# Side-chain changes in a minibinder against shikimate kinase

The target was shikimate kinase from Corynebacterium glutamicum: MLLPIVVLVGLPGAGKSTIGRRLARALNTELVDSDELIERATGKACGAVFSELGEPAFRELEAIHVAEALKSSGVVSLGGGSVLTESTRELLKGQDVVWIDVPVEEGIRRTANERSRPVLQAADPAEHYRNLVKVRTPLYEEVATYRLRTNNRSPQQVVAAVLHHLEID

The starting design was a 78-residue minibinder: SSSERERARELLRELAEVVEERGDPTLVAIAKFFAANVDAGRTDFESVLRIIRAFFKARDPEYGEIFERRARRYLRRQ

A model of the two together, with the target as the first chain:
Amino acid sequence: MLLPIVVLVGLPGAGKSTIGRRLARALNTELVDSDELIERATGKACGAVFSELGEPAFRELEAIHVAEALKSSGVVSLGGGSVLTESTRELLKGQDVVWIDVPVEEGIRRTANERSRPVLQAADPAEHYRNLVKVRTPLYEEVATYRLRTNNRSPQQVVAAVLHHLEID
Amino acid sequence: SSSERERARELLRELAEVVEERGDPTLVAIAKFFAANVDAGRTDFESVLRIIRAFFKARDPEYGEIFERRARRYLRRQ
Repeated sequence: MLLPIVVLVGLPGAGKSTIGRRLARALNTELVDSDELIERATGKACGAVFSELGEPAFRELEAIHVAEALKSSGVVSLGGGSVLTESTRELLKGQDVVWIDVPVEEGIRRTANERSRPVLQAADPAEHYRNLVKVRTPLYEEVATYRLRTNNRSPQQVVAAVLHHLEID
Repeated sequence: SSSERERARELLRELAEVVEERGDPTLVAIAKFFAANVDAGRTDFESVLRIIRAFFKARDPEYGEIFERRARRYLRRQ
């Protein structure tokens, strides 16, 4: 059975897609992004899908696409809320999971201009983001095999750190 | 094609009506969502069917088998 080379998790604004694309290029493999799979299947941005379906239906739709993404042998990037789903956390056991851990203030800044994301449709987006940090940090800690704090690192430096992690294994 | 899209649209609208009567709000939400997507021409029909099968398998297996038979009949007629 094929397994991903690495799975990227982390909050909105962590840069998983950018880092994932760079990693895939460096490893000469594909990037499979669970949010992009949802977007291709629905023809809509994930934020719109979330708003129209509501969270319970969206999380089930997400879990289906996460399971599909995890069948890849490349780099896999998972939507930031995917760890809320227990079956997803079970699938991540035994995999090499890198948590791209962006500083809270940087995550707030990066997501401030993203109207399509459900987290930014809240009345107080910064406070909502801080609540996501509180709720989801234990879940990222549960699934991750490597916590990569991104403070003061360029995307290239983050990619280099992930590559070093993978080579040690 | 446009006739395949029309048949898929009809199937998904029938699904939305049936699941609404059964009262599972998650199934209603997903059925209505994909009915609107087919109207917009945005999705691949096989992907839609795969997703709907997964939802029914988890939530209403008995109707999932009925839906699967209808979906095969609608699509096979081409």

The site was largely helical, with nonpolar target residues (Val49, Leu53, Ala57, Leu61, Ile64) lying among polar and charged ones (Thr42, Lys44, Glu52, Glu60, His65, Glu68). The binder met it mainly through its second and third helices. All structures and effects on binding were computed predictions, plausible but unmeasured. Each variant was made from the best design so far, called the reference, and compared with it. All changes were in the binder.

## Isoleucine 30 to glutamine, arginine 59 to alanine

Ile30, on helix 2, rested against target Leu53, while Arg59, on helix 3, formed a salt bridge with target Glu60. Introducing both changes gave much looser predicted binding. The variant could not be placed confidently on the target, perhaps because it had lost a nonpolar contact and a charge pair together.

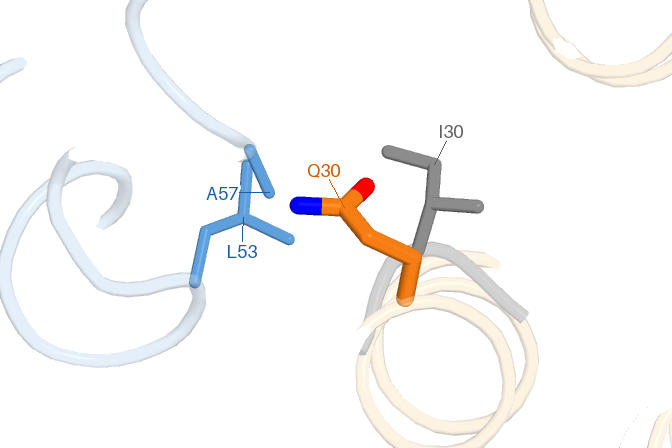
Isoleucine 30 to glutamine, laid onto the reference pose, with the old side chain gray, the new one orange, and target Leu53 and Ala57 blue. The close-ups each come from a single predicted structure, whose polar contacts are dashed; some don't hold up in repeat predictions, and the text doesn't count them.

## Alanine 29 to lysine, phenylalanine 55 to leucine

Ala29, on helix 2, grazed target Leu53 and Ala57; Phe55, on helix 3, covered target Glu60, Leu61 and Ile64. With these changes, the modelled complex appeared more stable and became the reference. Leu55 kept target Glu60 and Ile64, Lys29 only brushed target Leu53, and binder Arg50 gained a salt bridge with target Glu68. The smaller leucine may have let the helices settle differently, although neither change was tested alone.

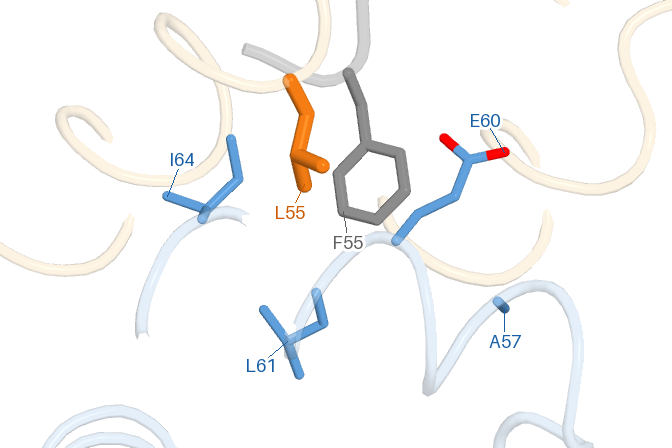
Phenylalanine 55 to leucine, with target Ala57, Glu60, Leu61 and Ile64.

## Alanine 54 to leucine

Ala54, on helix 3, lay against target Ile64. For the leucine variant, predicted binding deteriorated. Leu54 reached no new partner, and binder Arg50 lost its bridge to target Glu68, suggesting that the extra bulk fitted poorly in this design.

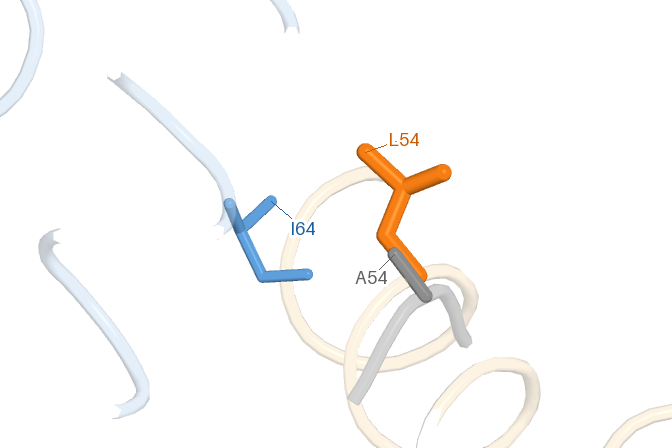
Alanine 54 to leucine, with target Ile64.

## Serine 47 to aspartate, alanine 54 to leucine

Ser47, on helix 3, had no lasting target contact, whereas Ala54 touched target Ile64. Together, the changes hindered predicted binding. Asp47 grazed target Ala41, Leu54 again met only target Ile64, and binder Thr43 left target Thr42. The bridge to target Glu68 survived, so its loss could not explain both results with Leu54.

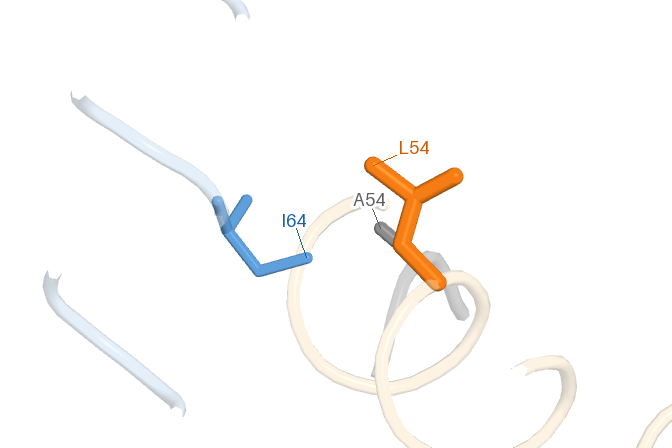
Alanine 54 to leucine, beside target Ile64.

## Threonine 26 to asparagine, serine 47 to aspartate, isoleucine 51 to threonine

Thr26, on helix 2, touched target Ala57 and Glu60; on helix 3, Ile51 touched target His65 and Ser47 had no steady partner. The set was predicted to benefit binding and was carried forward. Asn26 added target Pro56 and a hydrogen bond to target Glu60, Thr51 kept its predecessor's contact, and Asp47 brushed target Arg40. Binder Lys29, Ile30 and Leu55 gained packing, although the bridge to target Glu68 lapsed. An amide donating a hydrogen bond to a carboxylate plausibly contributed, but its effect was not isolated.

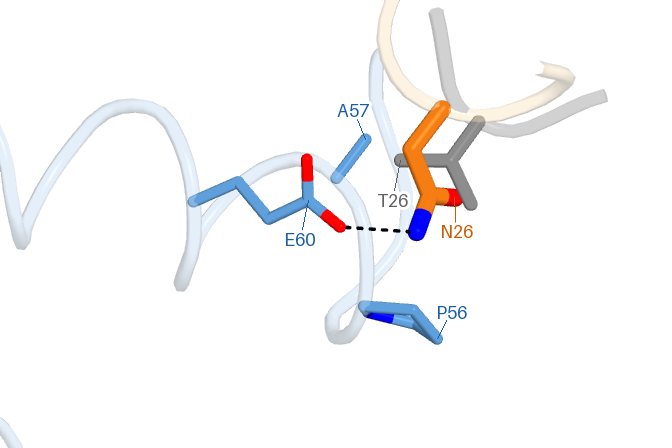
Threonine 26 to asparagine, with target Pro56, Ala57 and Glu60.

## Arginine 13 to glutamine, alanine 31 to valine, alanine 54 to leucine, tyrosine 74 to histidine

Of these residues, one from each helix, only Ala54 had a steady partner, target Ile64. The variant was predicted to bind better and became the reference. Leu54 now spanned target Ile64 and Glu68, and binder Arg50 recovered its bridge to the latter. Leucine may have suited the altered surroundings, or the other changes may have outweighed its cost.

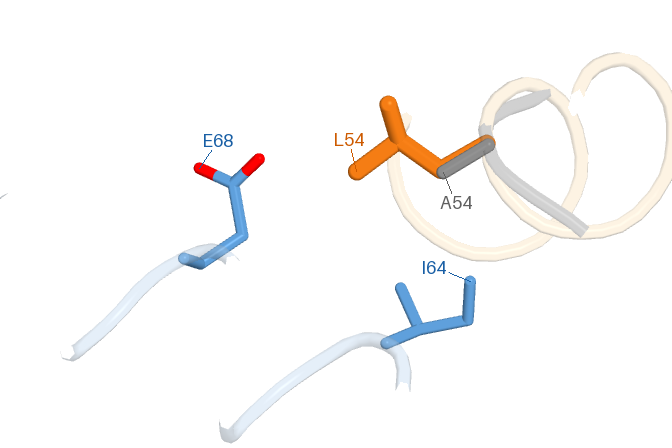
Alanine 54 to leucine, with target Ile64 and Glu68.

## Isoleucine 30 to leucine, arginine 50 to leucine, leucine 55 to asparagine

Ile30 touched target Leu53 and Ala57, Arg50 paired with target Glu68, and Leu55 lay on target Leu61 and Ile64. Introducing these changes loosened predicted binding greatly, and no reliable arrangement emerged. Removing a salt bridge while putting an amide against nonpolar residues was a possible cause.

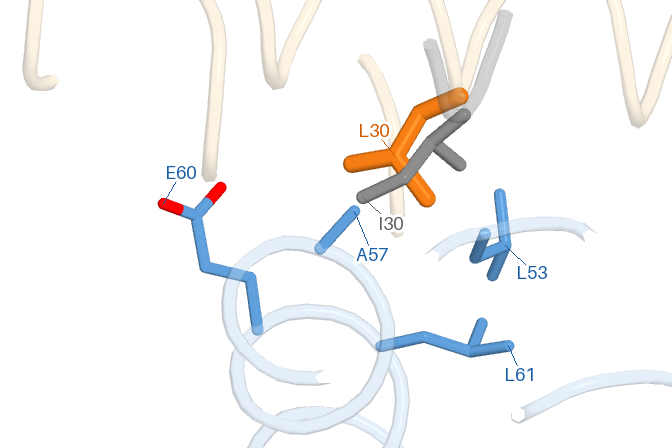
Isoleucine 30 to leucine, with target Leu53, Ala57, Glu60 and Leu61.

## Asparagine 26 to aspartate, phenylalanine 33 to methionine, alanine 40 to isoleucine, leucine 54 to phenylalanine

On helix 2, Asn26 hydrogen-bonded to target Glu60, Phe33 covered target Thr42, Lys44, Val49, Glu52 and Leu53, and Ala40 had no steady partner. Leu54 touched target Ile64 and Glu68. Carrying the changes, the modelled complex appeared less stable. Asp26 put a negative charge beside target Glu60, Met33 lost target Lys44, and Phe54 lost target Glu68. Repulsion and reduced packing may both have contributed.

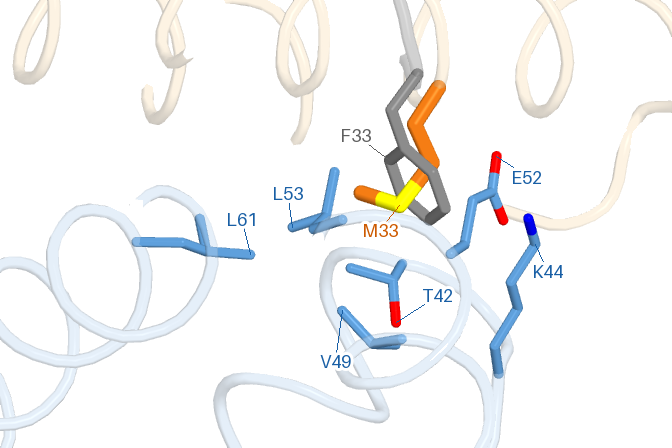
Phenylalanine 33 to methionine, with target Thr42, Lys44, Val49, Glu52, Leu53 and Leu61.

## Phenylalanine 34 to tyrosine

Phe34, on helix 2, sat against target Thr42 and Leu61. For the tyrosine variant, predicted binding deteriorated sharply. Tyr34 kept both partners, though binder Leu55 lost target Leu61. The contacts hardly explained so large an effect; the added hydroxyl may have been buried without a hydrogen-bond partner.

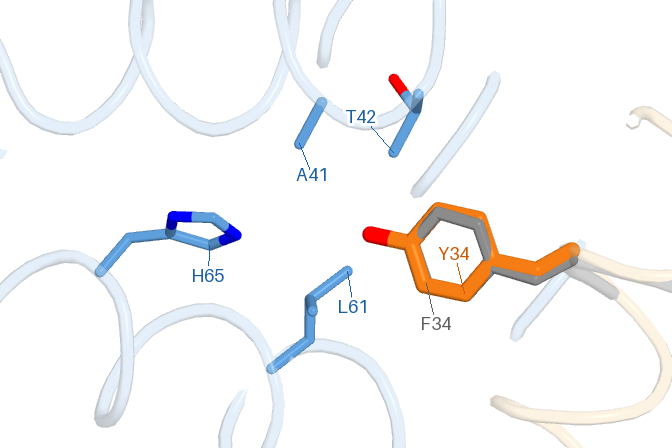
Phenylalanine 34 to tyrosine, with target Ala41, Thr42, Leu61 and His65.

## Alanine 40 to glutamate, valine 48 to alanine, leucine 54 to phenylalanine, alanine 58 to valine

Ala40 lacked a steady partner; on helix 3, Val48 grazed target Ala41, Ala58 grazed target Ile64, and Leu54 touched target Ile64 and Glu68. The combination hindered predicted binding. Phe54 again missed target Glu68, Val58 made no lasting contact, and binder Thr51 and Leu55 lost packing against target His65 and Leu61, respectively. The larger side chains may have displaced helix 3.

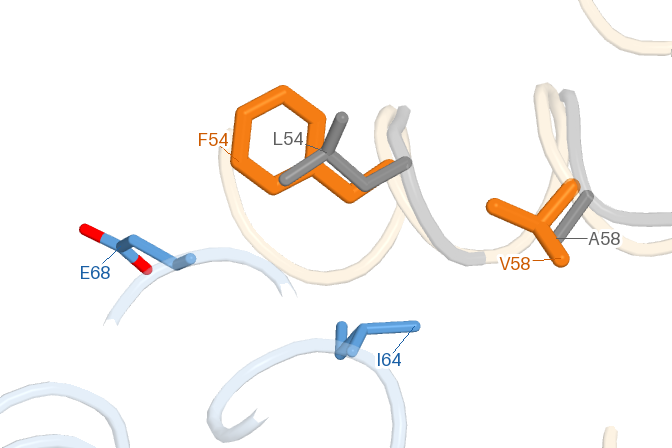
Leucine 54 to phenylalanine and alanine 58 to valine, with target Ile64 and Glu68.

## Isoleucine 30 to threonine, alanine 40 to glycine, leucine 55 to isoleucine, arginine 59 to tyrosine

Ile30 and Leu55 together covered target Leu53, Ala57, Leu61 and Ile64, Arg59 paired with target Glu60, and Ala40 had no partner. The set was predicted to be highly detrimental to binding. Thr30 and Ile55 merely skimmed the nonpolar surface, Tyr59 replaced the salt bridge with a hydrogen bond, and binder Asn26 lost its bond to target Glu60. Weaker packing and lost charge pairing probably acted together.

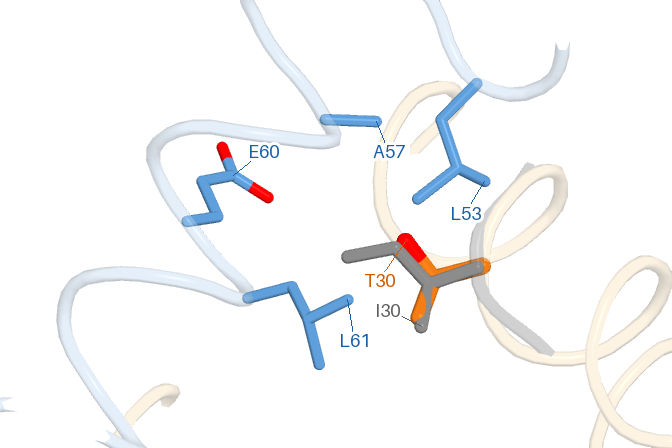
Isoleucine 30 to threonine, with target Leu53, Ala57, Glu60 and Leu61.

## Asparagine 37 to glutamine

Asn37, on helix 2, hydrogen-bonded to target Lys44. The glutamine variant was predicted to bind better and became the reference. Gln37 bonded instead to the backbone of target Thr42, and binder Arg42 to that of target Ala41. The extra methylene apparently brought the amide within reach of the backbone, outweighing some lost packing elsewhere.

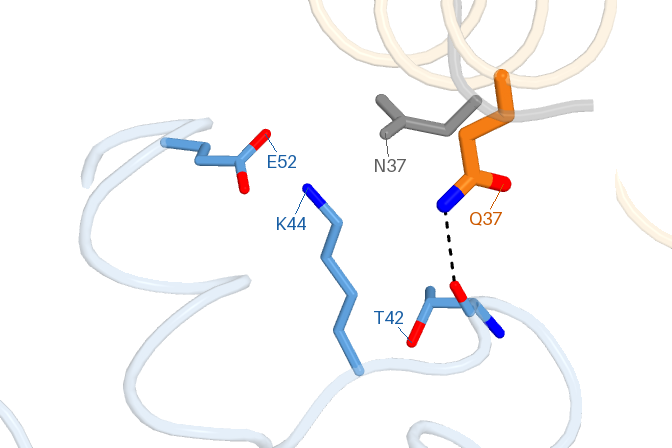
Asparagine 37 to glutamine, with target Thr42, Lys44 and Glu52.

## Serine 3 to glutamate, threonine 43 to proline, arginine 73 to lysine

Ser3 on helix 1, Thr43 in a loop and Arg73 on helix 4 had no lasting target contacts. Introducing the changes left predicted binding about steady, and the reference was retained. The new residues also stayed clear of the target, which probably explained the tolerance.

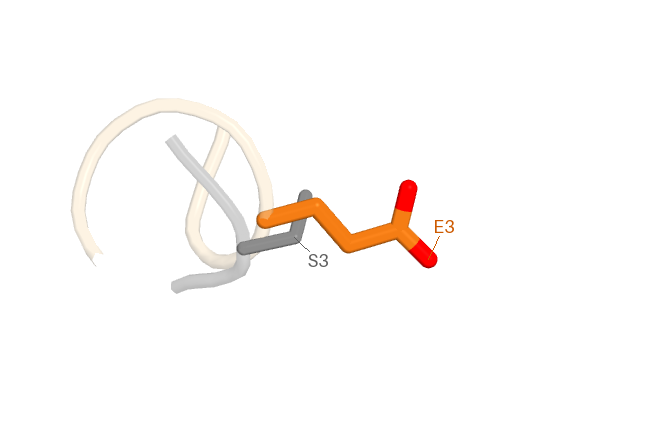
Serine 3 to glutamate, with no target residue near enough to draw.

## Asparagine 26 to isoleucine, glutamine 37 to tryptophan, arginine 59 to asparagine

Asn26 and Arg59 both engaged target Glu60, while Gln37 bonded to the backbone of target Thr42. With these changes, the modelled complex appeared far less stable. Ile26 kept its packing but offered no hydrogen bond, Trp37 lay against target Thr42 and Gly43, and Asn59 scarcely reached target Glu60. Nonpolar bulk seemed a poor substitute for the polar links.

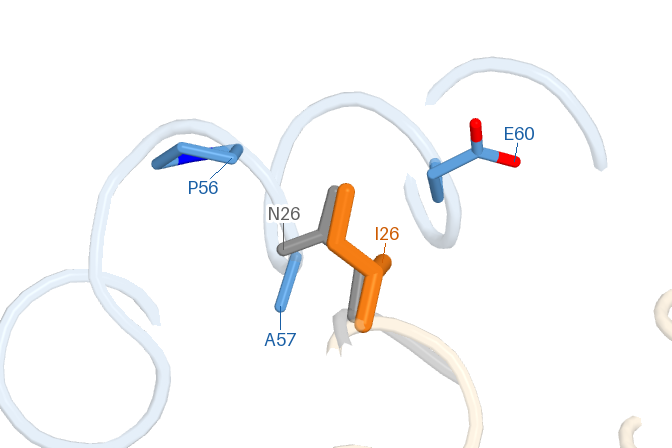
Asparagine 26 to isoleucine, with target Pro56, Ala57 and Glu60.

## Asparagine 26 to glutamine, leucine 27 to lysine, lysine 29 to leucine, phenylalanine 34 to leucine

Along helix 2, Asn26 bonded to target Glu60, which Leu27 grazed; Lys29 touched target Ala57, and Phe34 target Thr42. For this variant, predicted binding deteriorated greatly. Lys27 gained a salt bridge with target Glu60 and Leu29 kept target Ala57, but Gln26 moved its hydrogen bond to that alanine's backbone, and Leu34 only brushed target Ala41 and Thr42. The backbone bonds from binder Gln37 and Arg42 disappeared, and these losses presumably outweighed the new bridge.

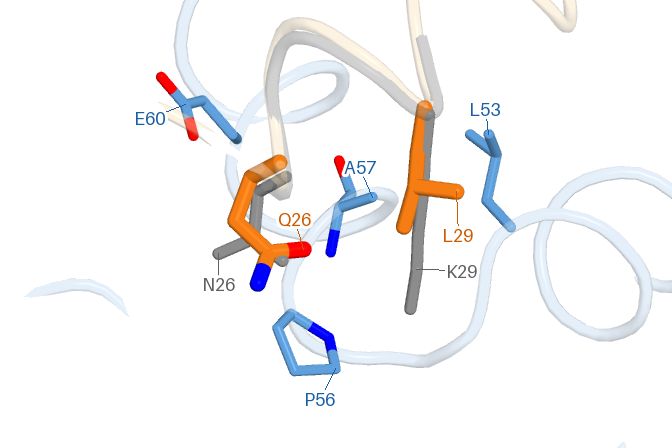
Asparagine 26 to glutamine and lysine 29 to leucine, with target Leu53, Pro56, Ala57 and Glu60.

## Glutamate 46 to arginine

Glu46, on helix 3, had no steady target partner. The change was roughly neutral for predicted binding and was not kept. Arg46 found no partner either, so the charge here probably mattered little.

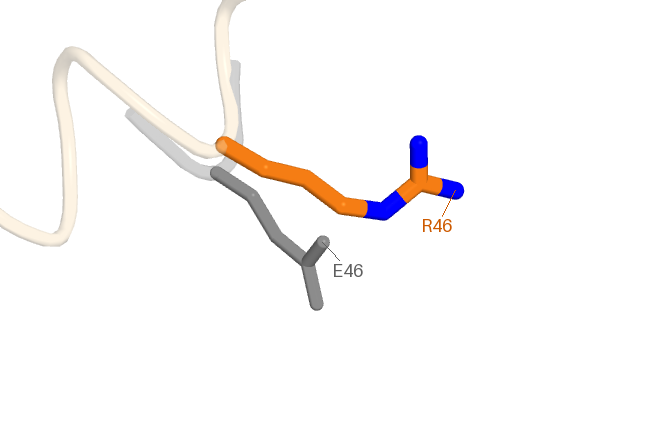
Glutamate 46 to arginine, with no target residue close enough to show.

## Aspartate 44 to lysine

Binder Asp44 lay in a loop, without lasting target contact. The change was predicted to be detrimental to binding. The new lysine also stayed off the target, yet binder Gln37 and Arg42 lost their backbone bonds, and the arginine ended up near the like charge of target Lys44. The aspartate may have helped position the loop.

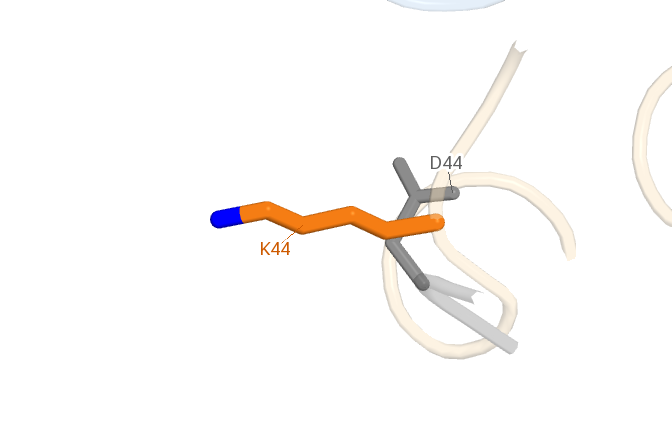
Aspartate 44 to lysine, with no target residue within drawing range.

## Isoleucine 30 to phenylalanine, threonine 51 to asparagine

Ile30 lay on target Leu53, Ala57 and Leu61; Thr51 lightly touched target Ala41, Leu61, Ile64 and His65. The variant was predicted to bind worse. Phe30 added target Glu60 and Asn51 hydrogen-bonded to target His65, but binder Asn26 lost packing against target Pro56 and Glu60. The ring may have crowded this neighbour one helical turn away.

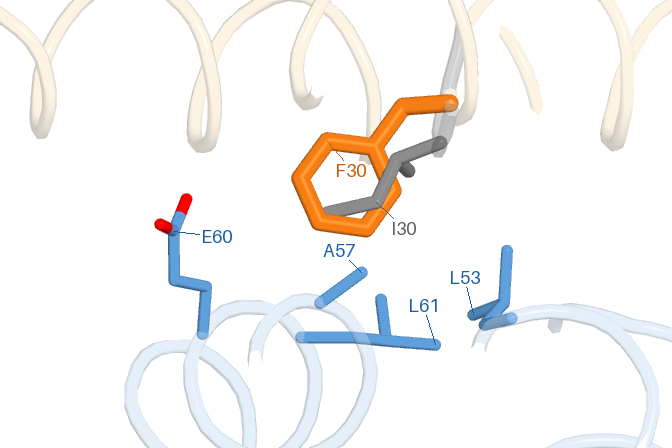
Isoleucine 30 to phenylalanine, with target Leu53, Ala57, Glu60 and Leu61.

## The final design and the preferences of the site

The best design was the reference established by asparagine 37 to glutamine: SSSERERARELLQELAEVVEERGDPNLVKIVKFFAAQVDAGRTDFEDVLRTIRLLFKARDPEYGEIFERRARRHLRRQ

It differed from the start at Gln13, Asn26, Lys29, Val31, Gln37, Asp47, Thr51, Leu54, Leu55 and His74. Its predicted binding was far better, and its interface was modelled with confidence.

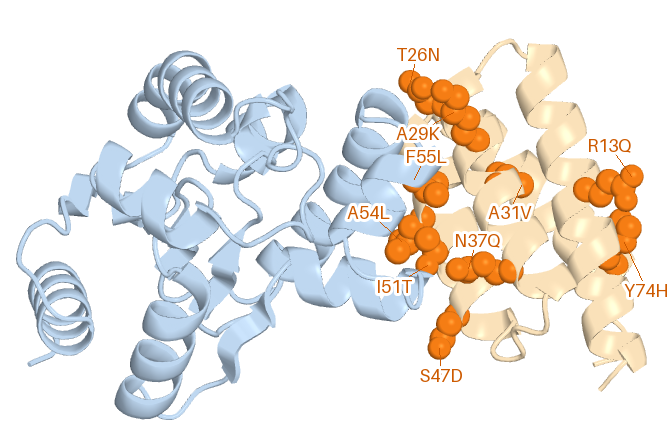
The final complex, with the target pale blue, the binder pale orange, and side chains that differ from the start as orange spheres.

The predictions favored a closely fitted nonpolar centre: binder Ile30 on target Leu53, Ala57 and Leu61, binder Leu55 on target Leu61 and Ile64, and binder Phe33 and Phe34 around target Thr42. Around it they favored polar side chains of suitable reach, with binder Asn26 and Arg59 at target Glu60, binder Arg50 at target Glu68, and binder Gln37 and Arg42 at the backbone of target Thr42 and Ala41. Only Gln37 was an improvement in isolation, and leucine at binder position 54 was accepted in just one of three settings.

The predictions argued most directly against tyrosine at binder position 34 and lysine at binder position 44, each tested alone. Variants that replaced binder Asn26, Ile30, Leu55 or Arg59, or put phenylalanine at position 54, also fared worse, though always with other changes present. Added contacts were not enough when existing packing or hydrogen bonds were lost in exchange.